Student: A target arginine stands out in this largely acidic site, touching several residues of the nanobody's CDR3 loop. The target is guanosine-3',5'-bis(diphosphate) 3'-pyrophosphohydrolase from Undibacterium.

Target sequence: MSTLEKALATASQAHAGRIGEDGEAEVLHPIRVMLRLSDDEERQTALLHDTIEDGGMTAIELRAAGFSERIIEAVETLTGRPNETYDDYIRRVLLVPLAARVKRADVEEHASVVAQMPVNAEQQERMGNYERARIALSQA

Starting nanobody: QVQLVESGGGLVRTGGSLRLSCAASGSTFSISRVKWYRQAPGLQREWIATIYRSGKTDYASSVEGRFTGSRENEETVYLYLNNLEPEDTAVYYCEVLLFHGELSYWGQGTQVTVSS

Predicted starting complex, target first:
Amino acid sequence: MSTLEKALATASQAHAGRIGEDGEAEVLHPIRVMLRLSDDEERQTALLHDTIEDGGMTAIELRAAGFSERIIEAVETLTGRPNETYDDYIRRVLLVPLAARVKRADVEEHASVVAQMPVNAEQQERMGNYERARIALSQA
Amino acid sequence: QVQLVESGGGLVRTGGSLRLSCAASGSTFSISRVKWYRQAPGLQREWIATIYRSGKTDYASSVEGRFTGSRENEETVYLYLNNLEPEDTAVYYCEVLLFHGELSYWGQGTQVTVSS
């Protein structure tokens, strides 16, 4: 039912008008994550993966746009929860194979961007998170 | 290093208004969400509002219609507290989530006291 083009349009609307941490349009992050994957369902999920987290979309809105329950579950899984450390988040993501495969690509994309930034405490913590996540997600 | 500053609390009469601010400073800013909580003496911390990176805002039913969150810029978020009642007396905290929720920081809180 849902198409890659629908996911791209949804992501474009959800991220419209904002600039990401690398100085480029915010929507380019989910696009670059999508480009690291080849499976259509994974690509749609990658495009959507921050629409709840950053955009405030709901599962109801995603369903109304025609996305499958499997994609919606993965996007919800990829969204952070209260009182959850990064490591606990990754352990939860690993329980949903579609989410885990997308998160693996997401971690690689984030790591490549952070590696180009000036070193500070926040970026060091992030790289530590990505190294642990990369190891945990390697079996996905 | 990220520095988080909450301000705007104080003493106000019933029916009054306050503007709380939550400002993050540091070398990199990519706020995904700002969440506001409050904690009255002897009670558990209560979520009251979320301001998303998009500008969308969600509210707890206890404050909807009276409180308004807005995003000033990449570094600062406001919470406008209107038509305050004595039961709104609490320490108000912001939690700033950065980098798509990967890192979070908490302020020390700002006291709001509403007199009858």

How do they meet?

Tutor: That arginine, Arg126, touches the binder's Phe99, Glu102 and Leu103. The binder's His100 hydrogen-bonds to target Asp50 and Asp54, while CDR1 and CDR2 lie along target Glu53 to Gly56. Numbering is sequential along each chain, with no antibody scheme. All structures and binding outcomes here are computed predictions, not assay measurements.

Student: What does G101P do in CDR3?

Tutor: This mutant is predicted to bind far worse. The backbone of Gly101 hydrogen-bonds to target Glu53, whereas the proline version cannot be placed reliably. Proline lacks an amide hydrogen and restricts the backbone, so it may disrupt that bond or the loop's shape. The start remains the working design.

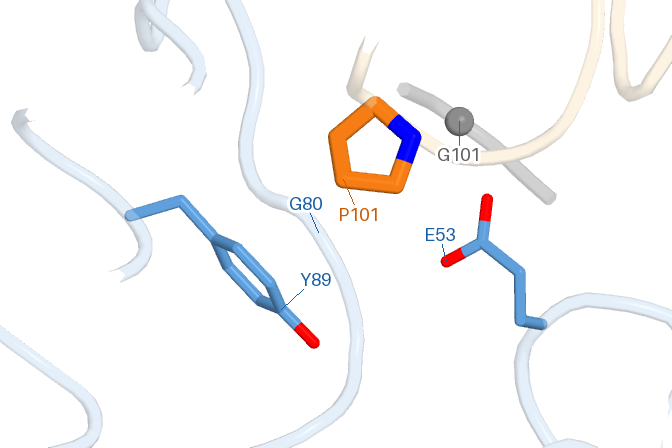
G101P near target Glu53, with the old residue in gray, the new one in orange and target residues in blue. These views use one predicted model apiece and draw its polar contacts as dashes; some don't hold up in repeat predictions, and the text doesn't count them.

Student: And R33S in CDR1 with R53K in CDR2?

Tutor: The pair is expected to enhance affinity and joins the working design. Ser33 gives up the arginine's salt bridge to target Glu53. Lys53 keeps the bridge to target Glu26 and still rests against target Arg18, but without the close approach of positive charges, which may ease repulsion. Elsewhere, binder Lys35 and Trp47 gain contact with target Pro82, and binder Tyr37 bonds to the backbone of target Asn83. This mutant alone cannot divide the credit.

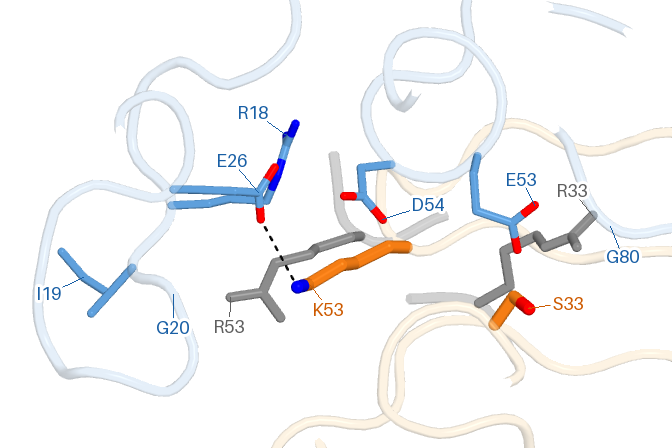
R33S and R53K with target Arg18, Glu26, Glu53 and Asp54.

Student: What about H100R with E102Q, both in CDR3?

Tutor: That makes a much poorer predicted binder, so neither stays. Arg100 forms salt bridges with target Asp50 and Asp54, where histidine offers packing and a hydrogen bond. However, Gln102 loses the glutamate's bridge to target Arg126, and the recently gained contacts with target Pro82 and Asn83 disappear. Those losses may outweigh the new charge pairing.

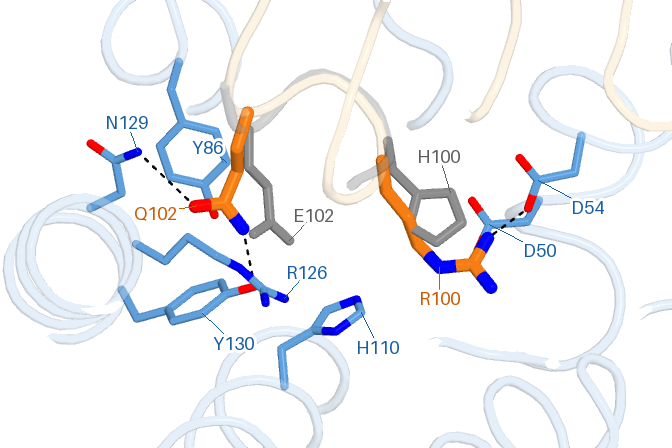
H100R and E102Q with target Asp50, Asp54, Arg126 and Tyr130.

Student: How does E102D fare alone?

Tutor: It is predicted to bind better, and Asp102 is carried forward. The shorter acid still lies against target Tyr86 and Tyr130 and keeps hydrogen bonds to Asn129 and Tyr130, but loses the Arg126 salt bridge. A compact side chain may fit more comfortably, though the contacts themselves do not explain the gain.

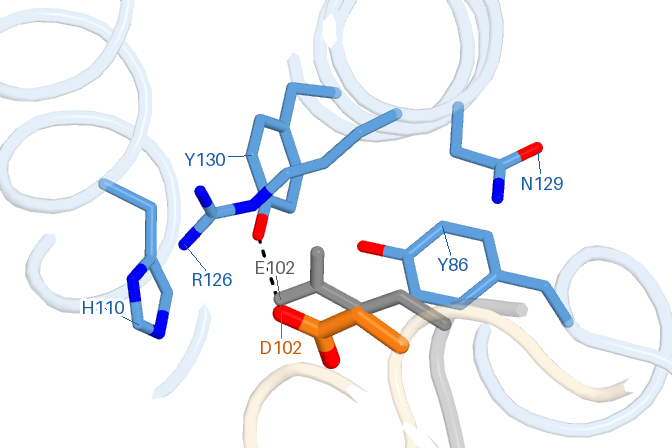
E102D among target Tyr86, Arg126, Asn129 and Tyr130.

Student: Suppose F29Y in CDR1 comes with D102N?

Tutor: The result is expected to be a stronger binder and becomes the working design. Neutral Asn102 trades the hydrogen bond to target Tyr130 for bonds to Asn129 and the backbone of Arg126. Its amide can donate hydrogen bonds, which a charged aspartate cannot. Tyr29 loses the phenylalanine's contact with target Gln123, and binder Lys53 gains a salt bridge to target Asp54. Asparagine is a plausible contributor, but its effect is not isolated.

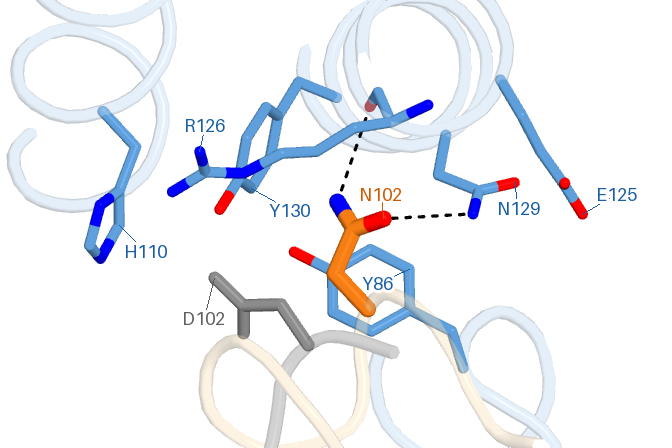
D102N with target Tyr86, Arg126, Asn129 and Tyr130.

Student: What happens with L98I and N102D in CDR3?

Tutor: Together they are expected to reduce affinity, and both are dropped. Ile98 only grazes target Glu122, while leucine has no lasting contact. Asp102 gives up the amide's hydrogen bonds, and binder Lys53 loses its bridge to target Asp54. This fits a preference for asparagine, although a second mutation again clouds the comparison.

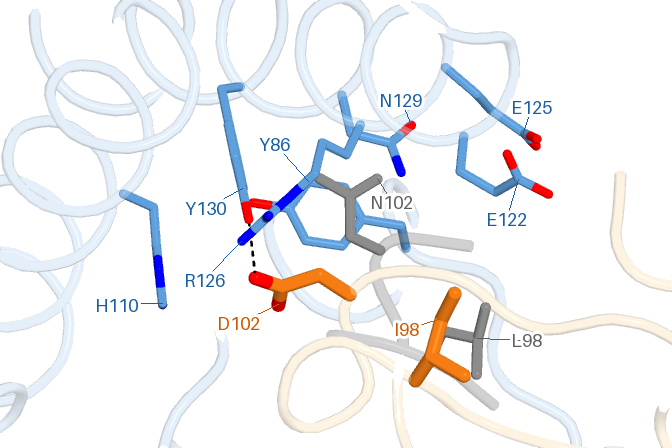
L98I and N102D with target Glu122, Arg126, Asn129 and Tyr130.

Student: And Y52R with K53R in CDR2?

Tutor: This mutant is predicted to bind far worse and is set aside. Arg52 touches target Glu53, as the tyrosine does, and adds target Ile52. Arg53 keeps the bridge to target Glu26 and bonds to the backbone of Ile19, but loses the Asp54 bridge and brings its charge close to Arg18. Repulsion may contribute, as may losing the aromatic ring.

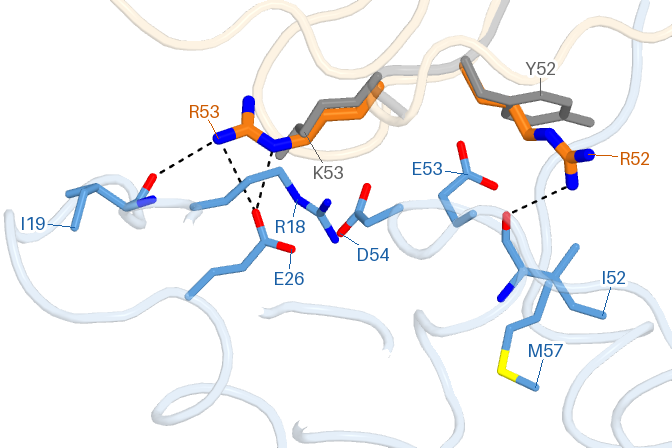
Y52R and K53R with target Arg18, Glu26, Ile52, Glu53 and Asp54.

Student: How about K53Y with F99L in CDR3?

Tutor: They are predicted to be very harmful, and neither is kept. In the working design, Lys53 pairs with target Glu26 and Asp54, while Phe99 leans on target Glu21 and Arg126. The mutant has no trustworthy bound arrangement, so blaming the lost charge or the smaller side chain at 99 is only inference.

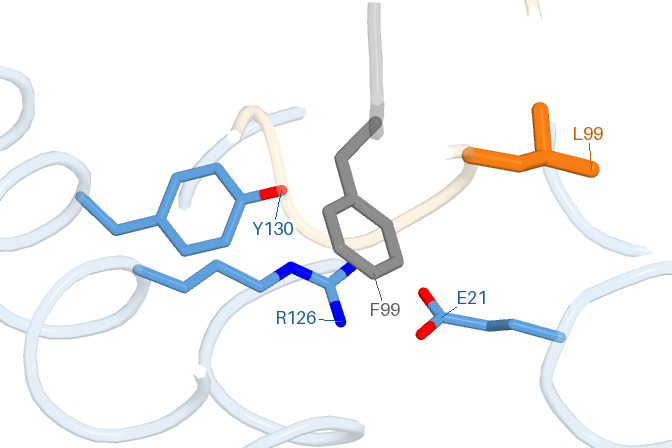
F99L laid onto the earlier design's pose, beside target Glu21, Arg126 and Tyr130.

Student: What does F99K do by itself?

Tutor: It is expected to reduce affinity sharply, so Phe99 stays. Lysine leaves target Glu21 and Arg126 to form salt bridges with Asp50 and Asp54. Meanwhile, binder His100 loses its packing against Asp50 and its hydrogen bond to Asp54. The lysine seems to compete with its neighbor while abandoning the surface the ring covers.

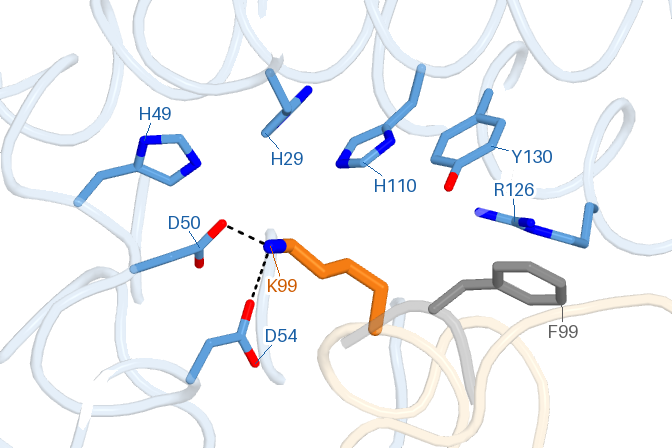
F99K with target Asp50, Asp54, His110 and Arg126.

Student: What of N102I with Y105A, also in CDR3?

Tutor: This is a poorer predicted binder, and the working design stands. Ile102 still contacts target Tyr86, Asn129 and Tyr130 and keeps its backbone bond, but its side chain cannot hydrogen-bond. Ala105 loses the tyrosine's bond to target Glu122. Either loss could matter.

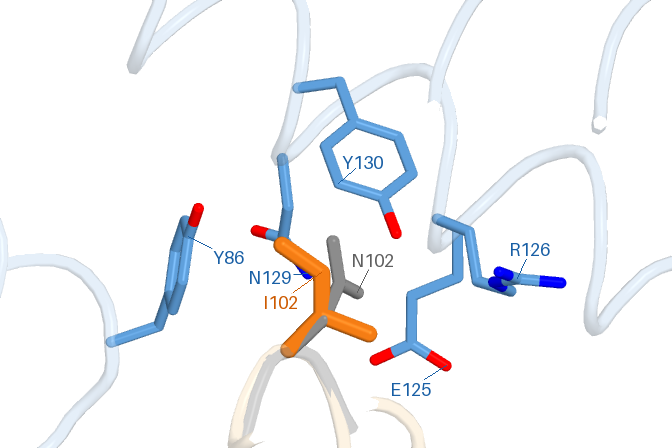
N102I among target Tyr86, Arg126, Asn129 and Tyr130.

Student: And N102Y alone?

Tutor: Tyrosine is predicted to bind far worse here and is not adopted. Asparagine nestles among target Tyr86, Arg126, Asn129 and Tyr130, whereas the mutant's placement is too uncertain to read contacts from. The ring is probably too bulky for that space.

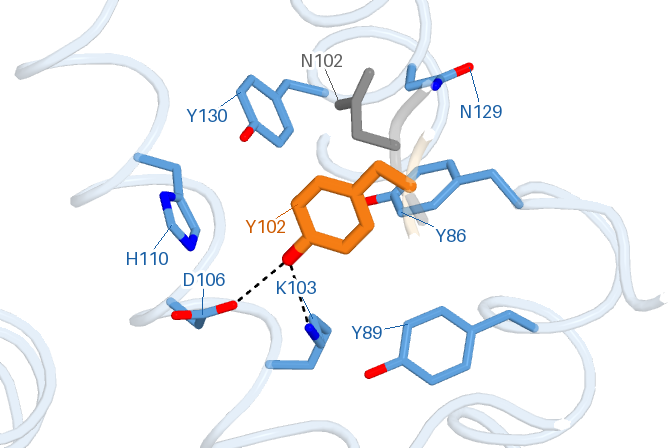
N102Y with target Tyr86, His110, Asn129 and Tyr130.

Student: What comes of S54A in CDR2?

Tutor: It is predicted to be harmless, with no clear gain, so Ser54 remains. Both residues sit against target Gly55, and alanine adds a hydrogen bond between its backbone and that of target Asp54. The serine hydroxyl appears dispensable.

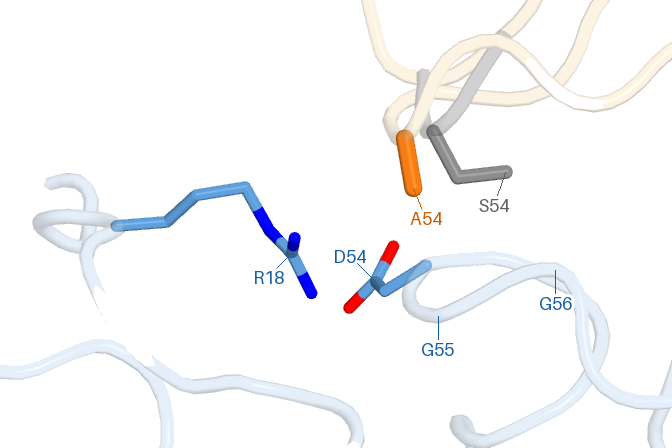
S54A beside target Asp54, Gly55 and Gly56.

Student: How does S33R fare in CDR1?

Tutor: The mutant is expected to be a much weaker binder, so Ser33 stays. Serine scarcely reaches target Glu53, while arginine lies against it and restores the salt bridge. These contacts do not explain the result. Confining a long, charged side chain and stripping away its water may cost more than the bridge returns.

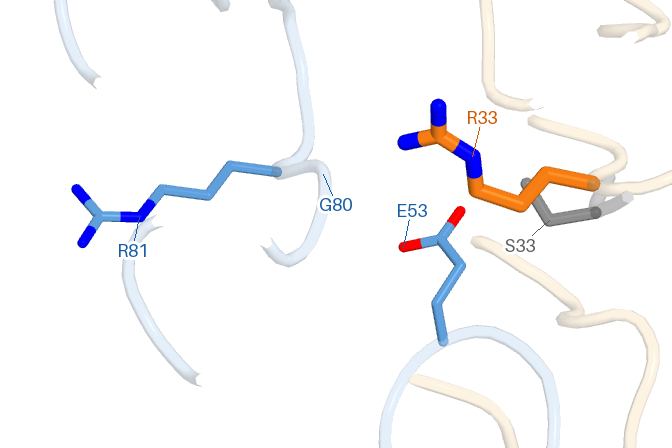
S33R near target Glu53, Gly80 and Arg81.

Student: What about S54N together with N102H?

Tutor: That combination is predicted to be very harmful and is discarded. Asn54 adds a bond to the backbone of target Gly55. His102 reaches target His110 and bonds to Tyr130, but loses the asparagine's contacts with Arg126. Binder Lys53 also loses its bridge to target Asp54. A ring at 102 may again fit poorly, though Asn54 could share the blame.

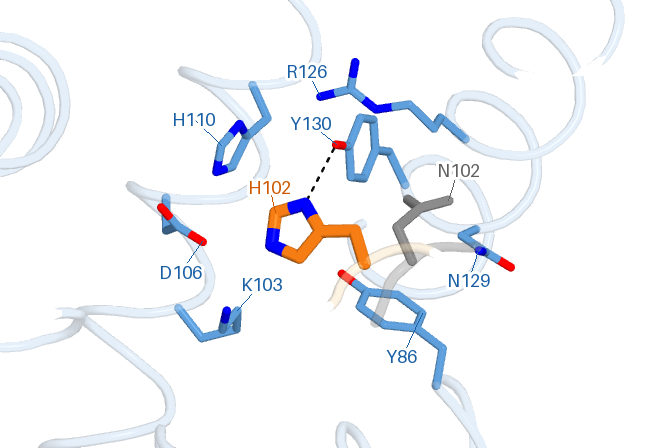
N102H with target Tyr86, His110, Arg126 and Tyr130.

Student: And H100N in CDR3?

Tutor: It is predicted to bind about equally well, and His100 is retained. Asparagine loses the histidine's packing against target Asp50, Glu53 and Asp54, but hydrogen-bonds to both aspartates. A neutral donor seems sufficient beside these acids.

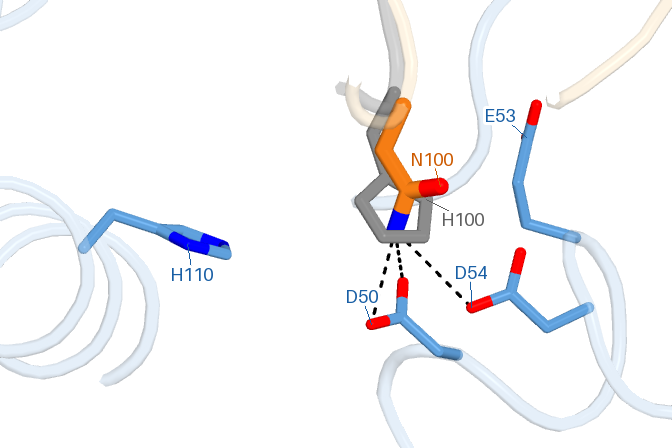
H100N with target Asp50, Glu53, Asp54 and His110.

Student: Which design comes out best overall?

Tutor: The working design carrying F29Y, R33S, R53K and E102N. It is predicted to bind far better than the start, with a confidently modelled interface.

Final sequence: QVQLVESGGGLVRTGGSLRLSCAASGSTYSISSVKWYRQAPGLQREWIATIYKSGKTDYASSVEGRFTGSRENEETVYLYLNNLEPEDTAVYYCEVLLFHGNLSYWGQGTQVTVSS

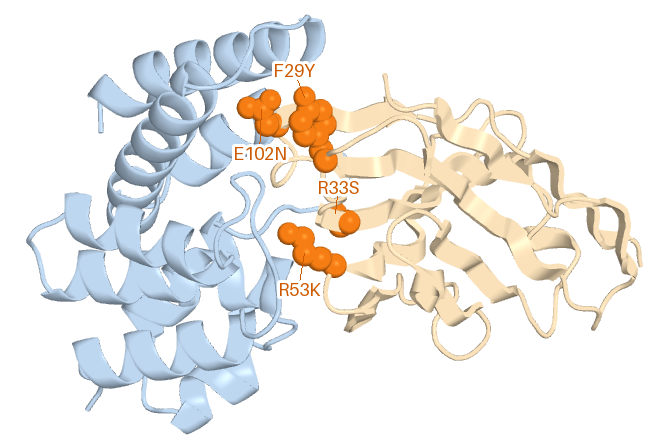
The final complex, with the target pale blue, the binder pale orange and side chains that differ from the start as orange spheres.

Student: So what does this target want from a binder?

Tutor: In CDR3, the predictions favor phenylalanine at 99 against target Glu21 and Arg126, a modest hydrogen-bond donor at 100 facing target Asp50 and Asp54, and glycine over proline at 101. At 102 they favor a short polar residue, probably asparagine, beside target Tyr86, Asn129 and Tyr130.

Elsewhere they favor serine over arginine at 33 and, less certainly, lysine at 53 between target Glu26 and Asp54. Position 54 accepts serine or alanine. Binder Leu103 and Tyr105 extend the interface around target Glu122, as do binder Lys35, Tyr37 and Trp47 around target Pro82 and Asn83, though none is tested alone.

The predictions argue against rings at 102 and against adding positive charge simply because the site is acidic. Arg33, Lys99 and Arg100 all form salt bridges, yet each mutant introducing one is predicted to bind far worse.